# Shaping a minibinder for a groove on protein S100

The surface of protein S100 covered here is a groove between helices, lined with hydrophobic side chains and edged by loops and mostly acidic residues. An 83-residue minibinder started with its first helix laid along it.

Target sequence: MCNPLEQALAVMVSTFHKYSGRDGDRFKLSRGEMKELLEQELPSFVGARVDEEGLKKLMGDLDDNSDQELDFQEYAVFLALVAMMCNDFFQGTPGRP

Starting binder: SMRIRRIKAAIMKLFMLTLVKKYKKKGYLSDETEYKFKKALKYISNDDVKKTYEKFRELEEIAKNDPKVRELLDAMMKIYASL

The predicted pose of the binder on its target:
């Protein structure tokens, strides 16, 4: 086992490939694959059933090249921004609501 | 950048919708109050500052006498301020 932060990075990478790798070498997440990733891996964030309109908006804003899929770079941006939100919420939350 | 801000707003919407849903399930929100929160999140997601603040004012009135609505509104406004 590596250091905890190295483990977190490895989990981040493996999670992407768990959902994106169905059809070979694409390494991209379709909207359906992203939906499944969010519902299975981040249910505290998006609920057991993600809001479809919100997901469509999120995908559209992350999708830099407008191909309606997410490459790893776009996914990494998403996770970084989630972490920033968690950090902001943690700092400003007086004792965990 | 405007793209990063839009992504942050979209993430906020998903997170806050989960909280709104949780509060509604616990019986803390009327249907009307839930609707107002959802509209605020839609306006935030669309970067409509004027309508966002109009909805905040409506929710503030409800929050005056409702501690659970106060909690949820404060969370939304804090995250919105971080965008």

All structures and binding effects described here came from computation rather than measurement. Each trial was compared with the baseline, the best design up to that point.

## 1. Arg3→Leu + Leu14→Arg + Ile79→Asn

Binder Arg3 formed a salt bridge with target Asp64 and hydrogen bonds to the backbone of Asp61 and Leu62. Binder Leu14 lay against target Val46 and Gly54, and Ile79 against target Met85. Computed binding fell sharply, and no reliable docking remained. Losing polar anchors while placing polar groups on hydrophobic surface probably contributed.

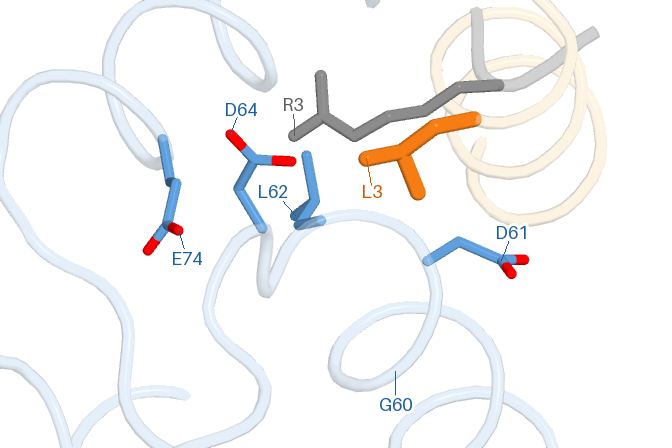
Arg3→Leu, overlaid on the earlier pose near target Asp61, Leu62 and Asp64, with the old side chain gray, the new orange and target residues blue. Throughout, dashed lines are the polar contacts of just the one model drawn; the text follows the consensus of the predictions, so the two can differ.

## 2. Arg3→Pro + Ile7→Thr + Lys8→Ala

Besides Arg3, this trial replaced binder Ile7, which touched target Asp61, Leu62 and Leu81, and binder Lys8, also against Leu81. The variant underperformed in silico, and its placement was uncertain. Proline cannot reproduce arginine's hydrogen bonds and threonine offers less hydrophobic surface, so either could have mattered.

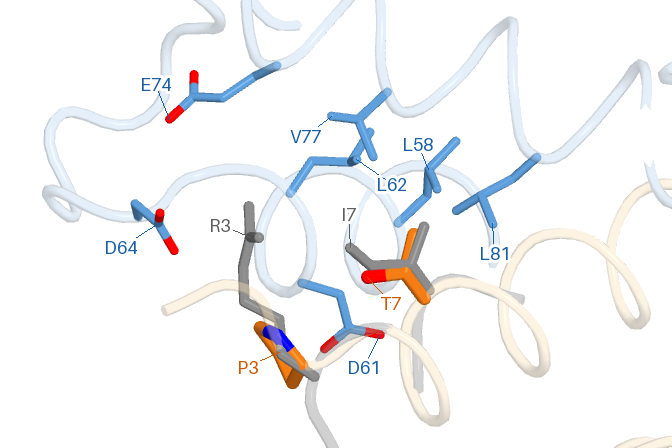
Ile7→Thr and Arg3→Pro beside target Asp61, Leu62, Asp64 and Leu81.

## 3. Phe15→Leu + Ser45→Gln

Binder Phe15 rested on target Phe45 and Met85, while the binder's Ser45, in helix 2, grazed target Lys57. The modelled interaction got weaker. Loss of the aromatic ring is a plausible cause, but there was no dependable complex to inspect.

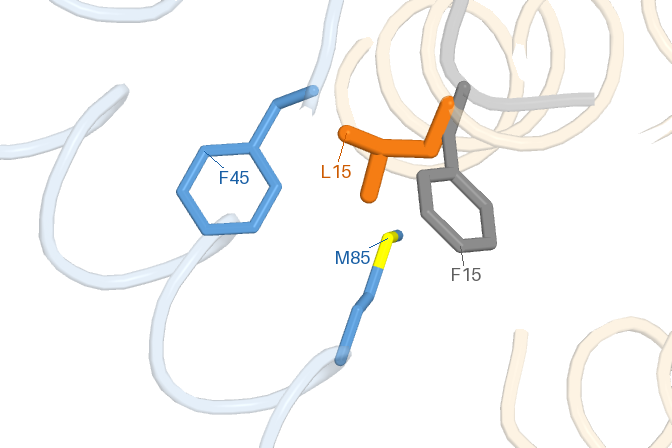
Phe15→Leu with target Phe45 and Met85.

## 4. Ile11→Met + Met12→Tyr + Phe15→Trp

Binder Ile11 sat among target Phe78, Leu81, Val82 and Met85. That methionine also met binder Phe15 and, faintly, Met12. Predicted binding was essentially unchanged, so the baseline stayed. Met11 additionally reached target Phe45 and Leu58, Tyr12 leaned on target Met85, and Trp15 reached target Phe89. Contacts lost by binder Arg3 and Ile4 may have offset these gains.

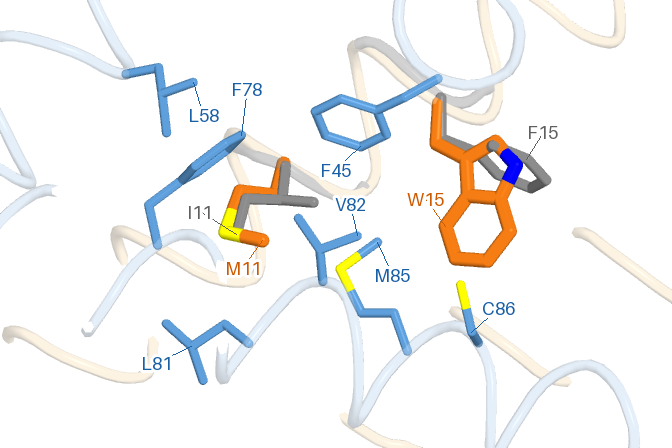
Ile11→Met and Phe15→Trp among target Phe45, Leu58, Phe78 and Met85.

## 5. Met12→Ile + Asp66→Asn + Lys78→Arg

Binder Met12 and Lys78 only brushed target Met85 and Thr93, respectively, and the binder's loop residue Asp66 had no lasting contact. Computed binding held level, and nothing was kept. Ile12 and Arg78 merely skimmed target Met85 and Phe89, probably too lightly to matter.

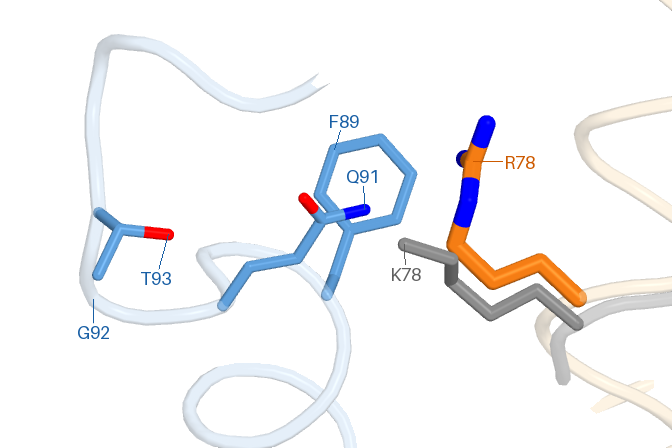
Lys78→Arg near target Phe89, Gly92 and Thr93.

## 6. Lys13→Tyr + Lys78→Arg

Binder Lys13 had no steady partner on the target, and Lys78 scarcely reached target Thr93. This variant was predicted to bind much more tightly and became the baseline. Tyr13 settled on target Gly54, whose lack of a side chain leaves room for a ring. Arg78 hydrogen-bonded to the backbone of target Phe89, and binder Lys42 gained a salt bridge to target Glu53. Trial 5 hints that arginine alone was insufficient, but neither mutation was tested singly.

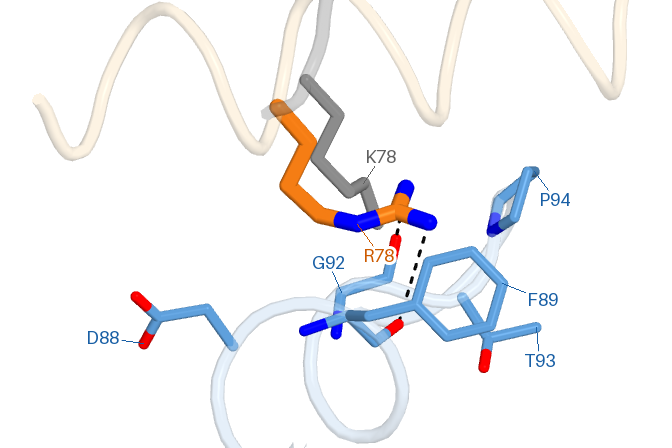
Lys78→Arg alongside target Asp88, Phe89 and Gly92.

## 7. Ile7→Phe + Leu14→Arg

Both binder residues faced the groove, Ile7 by target Leu62 and Leu81, and Leu14 by target Val46, Gly54 and Leu58. The modelled interaction became far weaker, with no well-defined complex. Crowding by the ring, burial of a charge, or both could explain it.

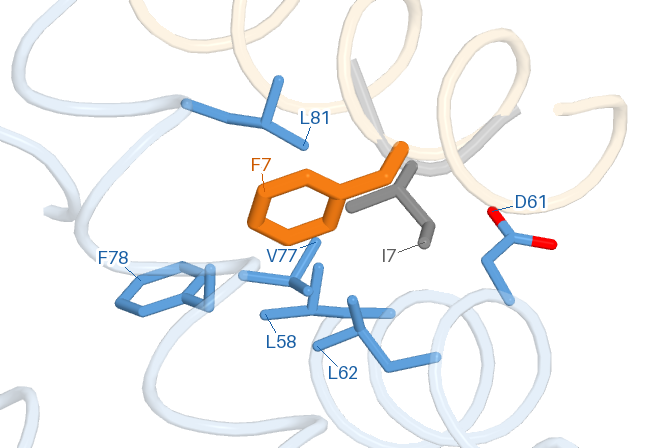
Ile7→Phe amid target Leu58, Leu62, Phe78 and Leu81.

## 8. Arg6→Phe + Ile11→Val

Binder Arg6 made a salt bridge with target Asp61, while Ile11 occupied the hydrophobic center. Computed binding dropped steeply. Phe6 hardly met Asp61, and both Val11 and binder Ile4 lost touch with target Leu81. The cost may have combined a missing charge pair with looser packing.

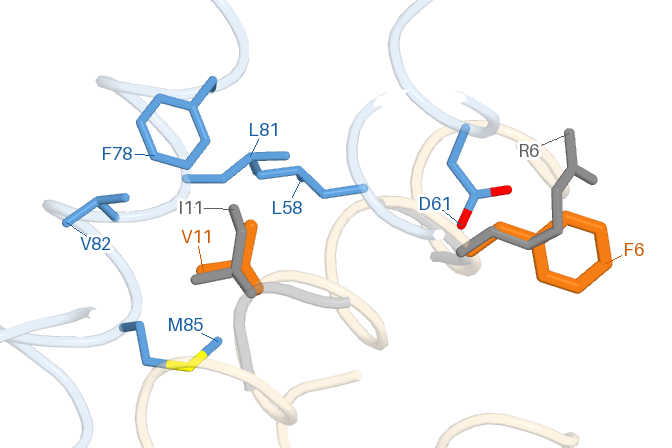
Ile11→Val and Arg6→Phe facing target Asp61, Phe78, Leu81 and Met85.

## 9. Ser45→Leu

Binder Ser45 made only glancing contact with target Lys57. With leucine, the modelled interaction got stronger, and the mutation joined the baseline. Leu45 lay against target Glu53 and Lys57, probably exploiting the hydrocarbon stems of these charged residues. Nearby, binder Tyr13 gained a hydrogen bond to target Asp51, and binder Lys42 added packing against Glu53.

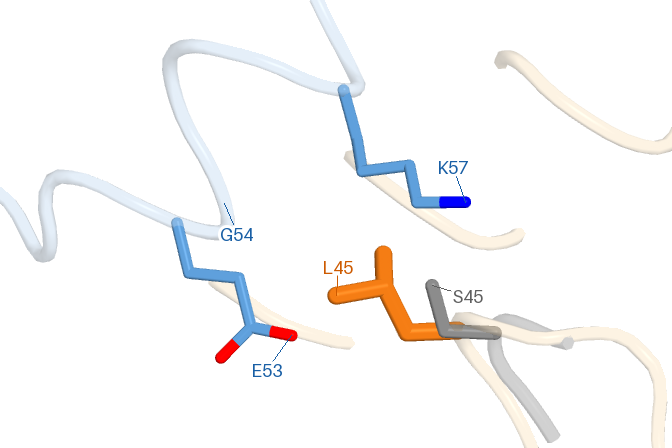
Ser45→Leu next to target Glu53, Gly54 and Lys57.

## 10. Ile7→Phe

Binder Ile7, nestled against target Asp61, Leu62 and Leu81, was now changed alone. The variant was predicted to bind far more weakly. The ring instead contacted target Leu58, Leu70, Glu74, Val77 and Phe78. Binder Arg3 paired with target Glu74 but lost its hydrogen bonds to the target backbone, suggesting that accommodating the ring displaced a valuable anchor.

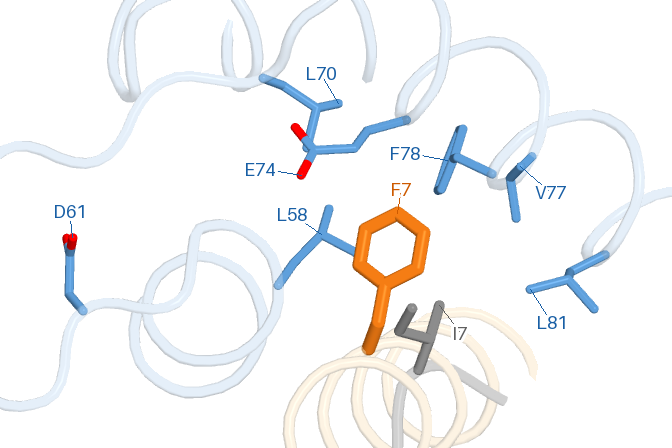
Ile7→Phe with target Leu58, Leu70, Glu74, Val77 and Phe78.

## 11. Arg3→Leu + Ile7→Thr + Lys42→Arg

Binder Arg3 and Ile7 shared target Asp61 and Leu62, and binder Lys42 paired with target Glu53. The combination underperformed badly in silico. Arg42 preserved its salt bridge, but Leu3 merely rested on Asp61, which Thr7 no longer reached. The damage therefore seems likelier to have arisen in helix 1.

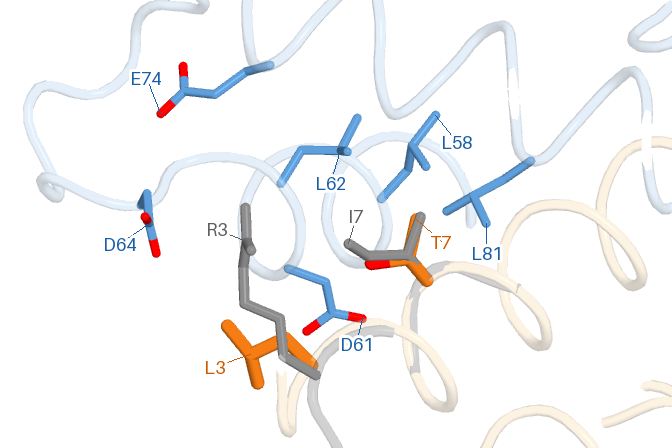
Ile7→Thr and Arg3→Leu near target Asp61, Leu62, Asp64 and Leu81.

## 12. Met16→Leu

Binder Met16 had no persistent contact with the target. Swapping it made no appreciable difference to predicted binding, and the baseline stood. Leucine found no partner either, as expected for a position outside the interface.

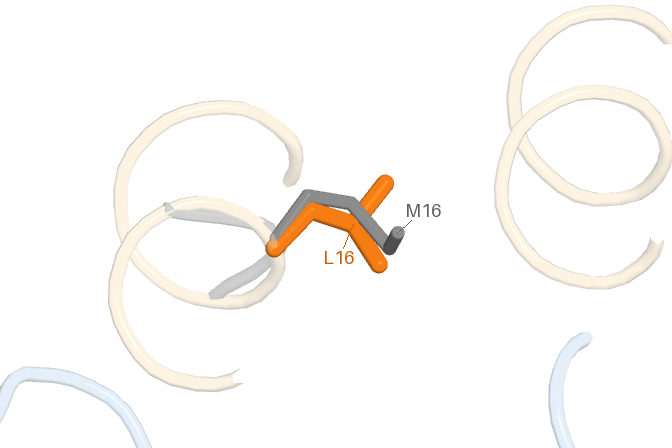
Met16→Leu, with no target residue near enough to draw.

## 13. Ala10→Ser + Ile11→Pro + Leu45→Glu

Binder Ala10 touched target Lys57 and Leu58, Ile11 filled the groove's center, and Leu45 covered target Glu53 and Lys57. Computed binding plunged, leaving no trustworthy arrangement. Proline may have distorted the main binding helix, and the new glutamate may have repelled Glu53.

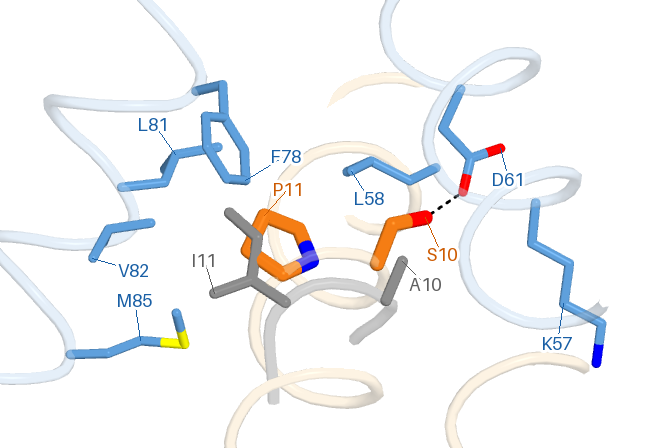
Ile11→Pro and Ala10→Ser opposite target Lys57, Leu58, Phe78 and Leu81.

## 14. Arg6→Tyr + Lys8→Ile + Ile11→Met

Binder Arg6 paired with target Asp61, while Lys8 and Ile11 both touched target Leu81. A much weaker modelled interaction followed. The new residues kept the same packing partners, but the salt bridge disappeared, and binder Thr18 lost packing against target Phe45 and Val46. Together with trial 8, this suggests that Arg6's charge matters, although it was never changed alone.

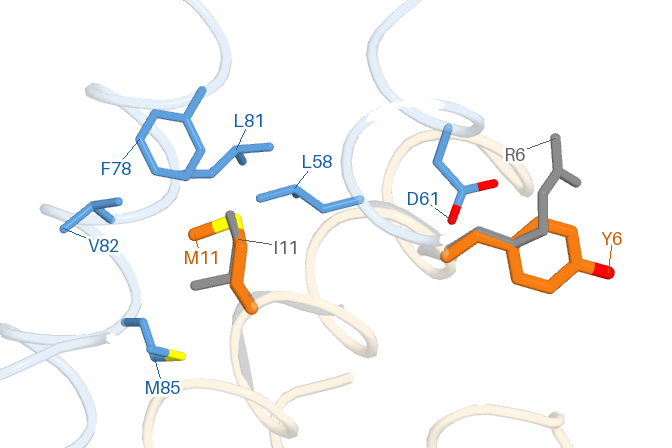
Ile11→Met and Arg6→Tyr by target Asp61, Phe78, Leu81 and Met85.

## 15. Leu19→Trp + Leu45→Arg + Ala75→Ile

Binder Leu19 and Ala75 both met target Phe89, and Leu45 lay across target Glu53 and Lys57. Computed binding went down. Trp19 and Ile75 still touched Phe89, but Arg45 retained only Lys57, and binder Lys42 lost its salt bridge to Glu53. Extra positive charge beside these lysines may have unsettled the patch.

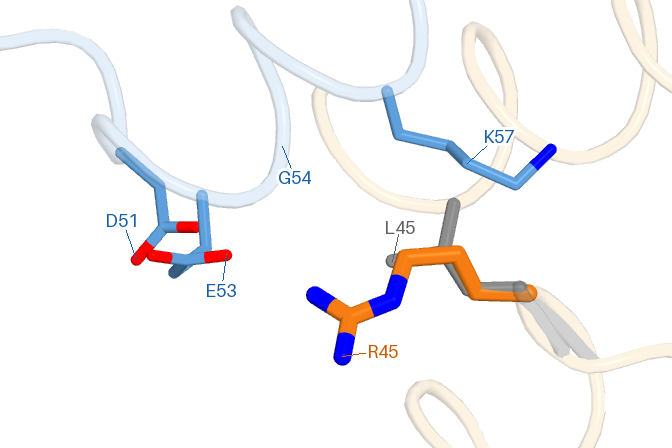
Leu45→Arg near target Glu53 and Lys57.

## 16. Thr18→Asn + Lys22→Ala + Ile79→Leu

Binder Thr18 hydrogen-bonded to the backbone of target Phe45 and Gly47, Lys22 grazed target Ser44, and Ile79 touched target Met85 and Phe89. The variant outperformed the baseline in silico and replaced it. Asn18 bonded to the Ser44 backbone instead, Ala22 made no steady contact, and Leu79 added target Asp88. Better hydrogen-bond geometry or broader packing could be responsible, but the effects were not separated.

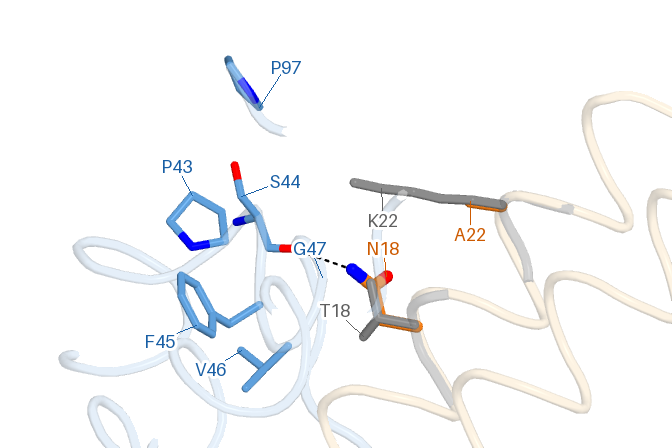
Thr18→Asn and Lys22→Ala along target Ser44, Phe45, Val46 and Gly47.

## 17. Ile7→Tyr + Leu14→His + Arg78→His

Binder Ile7 still adjoined target Leu62 and Leu81, Leu14 touched target Val46, Val50 and Gly54, and Arg78 bonded to the backbone of target Asp88 and Phe89. Predicted binding weakened greatly, and the binder could not be placed with confidence. A ring at position 7 and polarity at 14 echoed earlier losses, and histidine may have lacked the reach needed at 78.

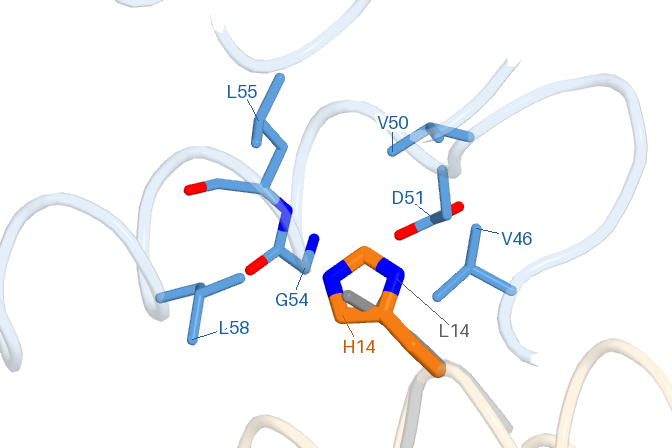
Leu14→His among target Val46, Val50, Gly54 and Leu58.

## What this target wants from a binder

The best design came from trial 16 and was predicted to bind far more tightly than the start. It carried Lys13→Tyr + Thr18→Asn + Lys22→Ala + Ser45→Leu + Lys78→Arg + Ile79→Leu.

Final binder: SMRIRRIKAAIMYLFMLNLVKAYKKKGYLSDETEYKFKKALKYILNDDVKKTYEKFRELEEIAKNDPKVRELLDAMMRLYASL

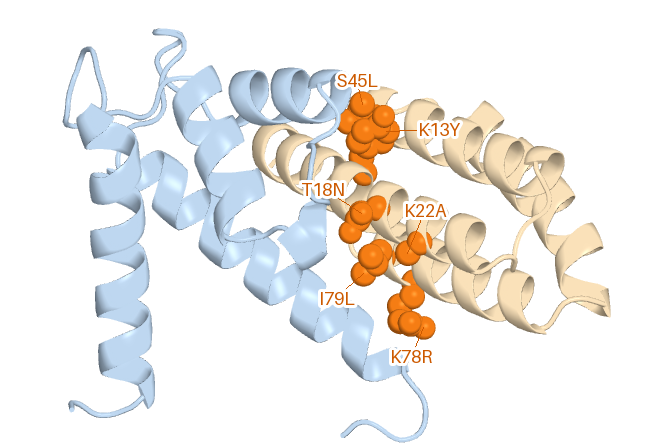
The final complex, with the target pale blue, the binder pale orange and side chains differing from the start as orange spheres.

The predictions favor a binder helix that lays Ile7, Ile11, Leu14 and Phe15 into the hydrophobic groove, with Arg3 and Arg6 securing the acidic edge at target Asp64 and Asp61. Around that core, they favor leucine at binder position 45, against target Glu53 and Lys57. Support for the other binder positions came only in combinations: tyrosine at 13 over target Gly54, hydrogen-bond donors at 18 and 78 directed at the target backbone, and leucine at 79 beside target Met85 and Phe89.

An aromatic ring at binder position 7 is expected to hurt, even though it reaches more of the target. Less directly, the predictions argue against removing the arginines at 3 and 6, shrinking position 11 or putting proline there, and placing polar residues at 14 or charged ones at 45.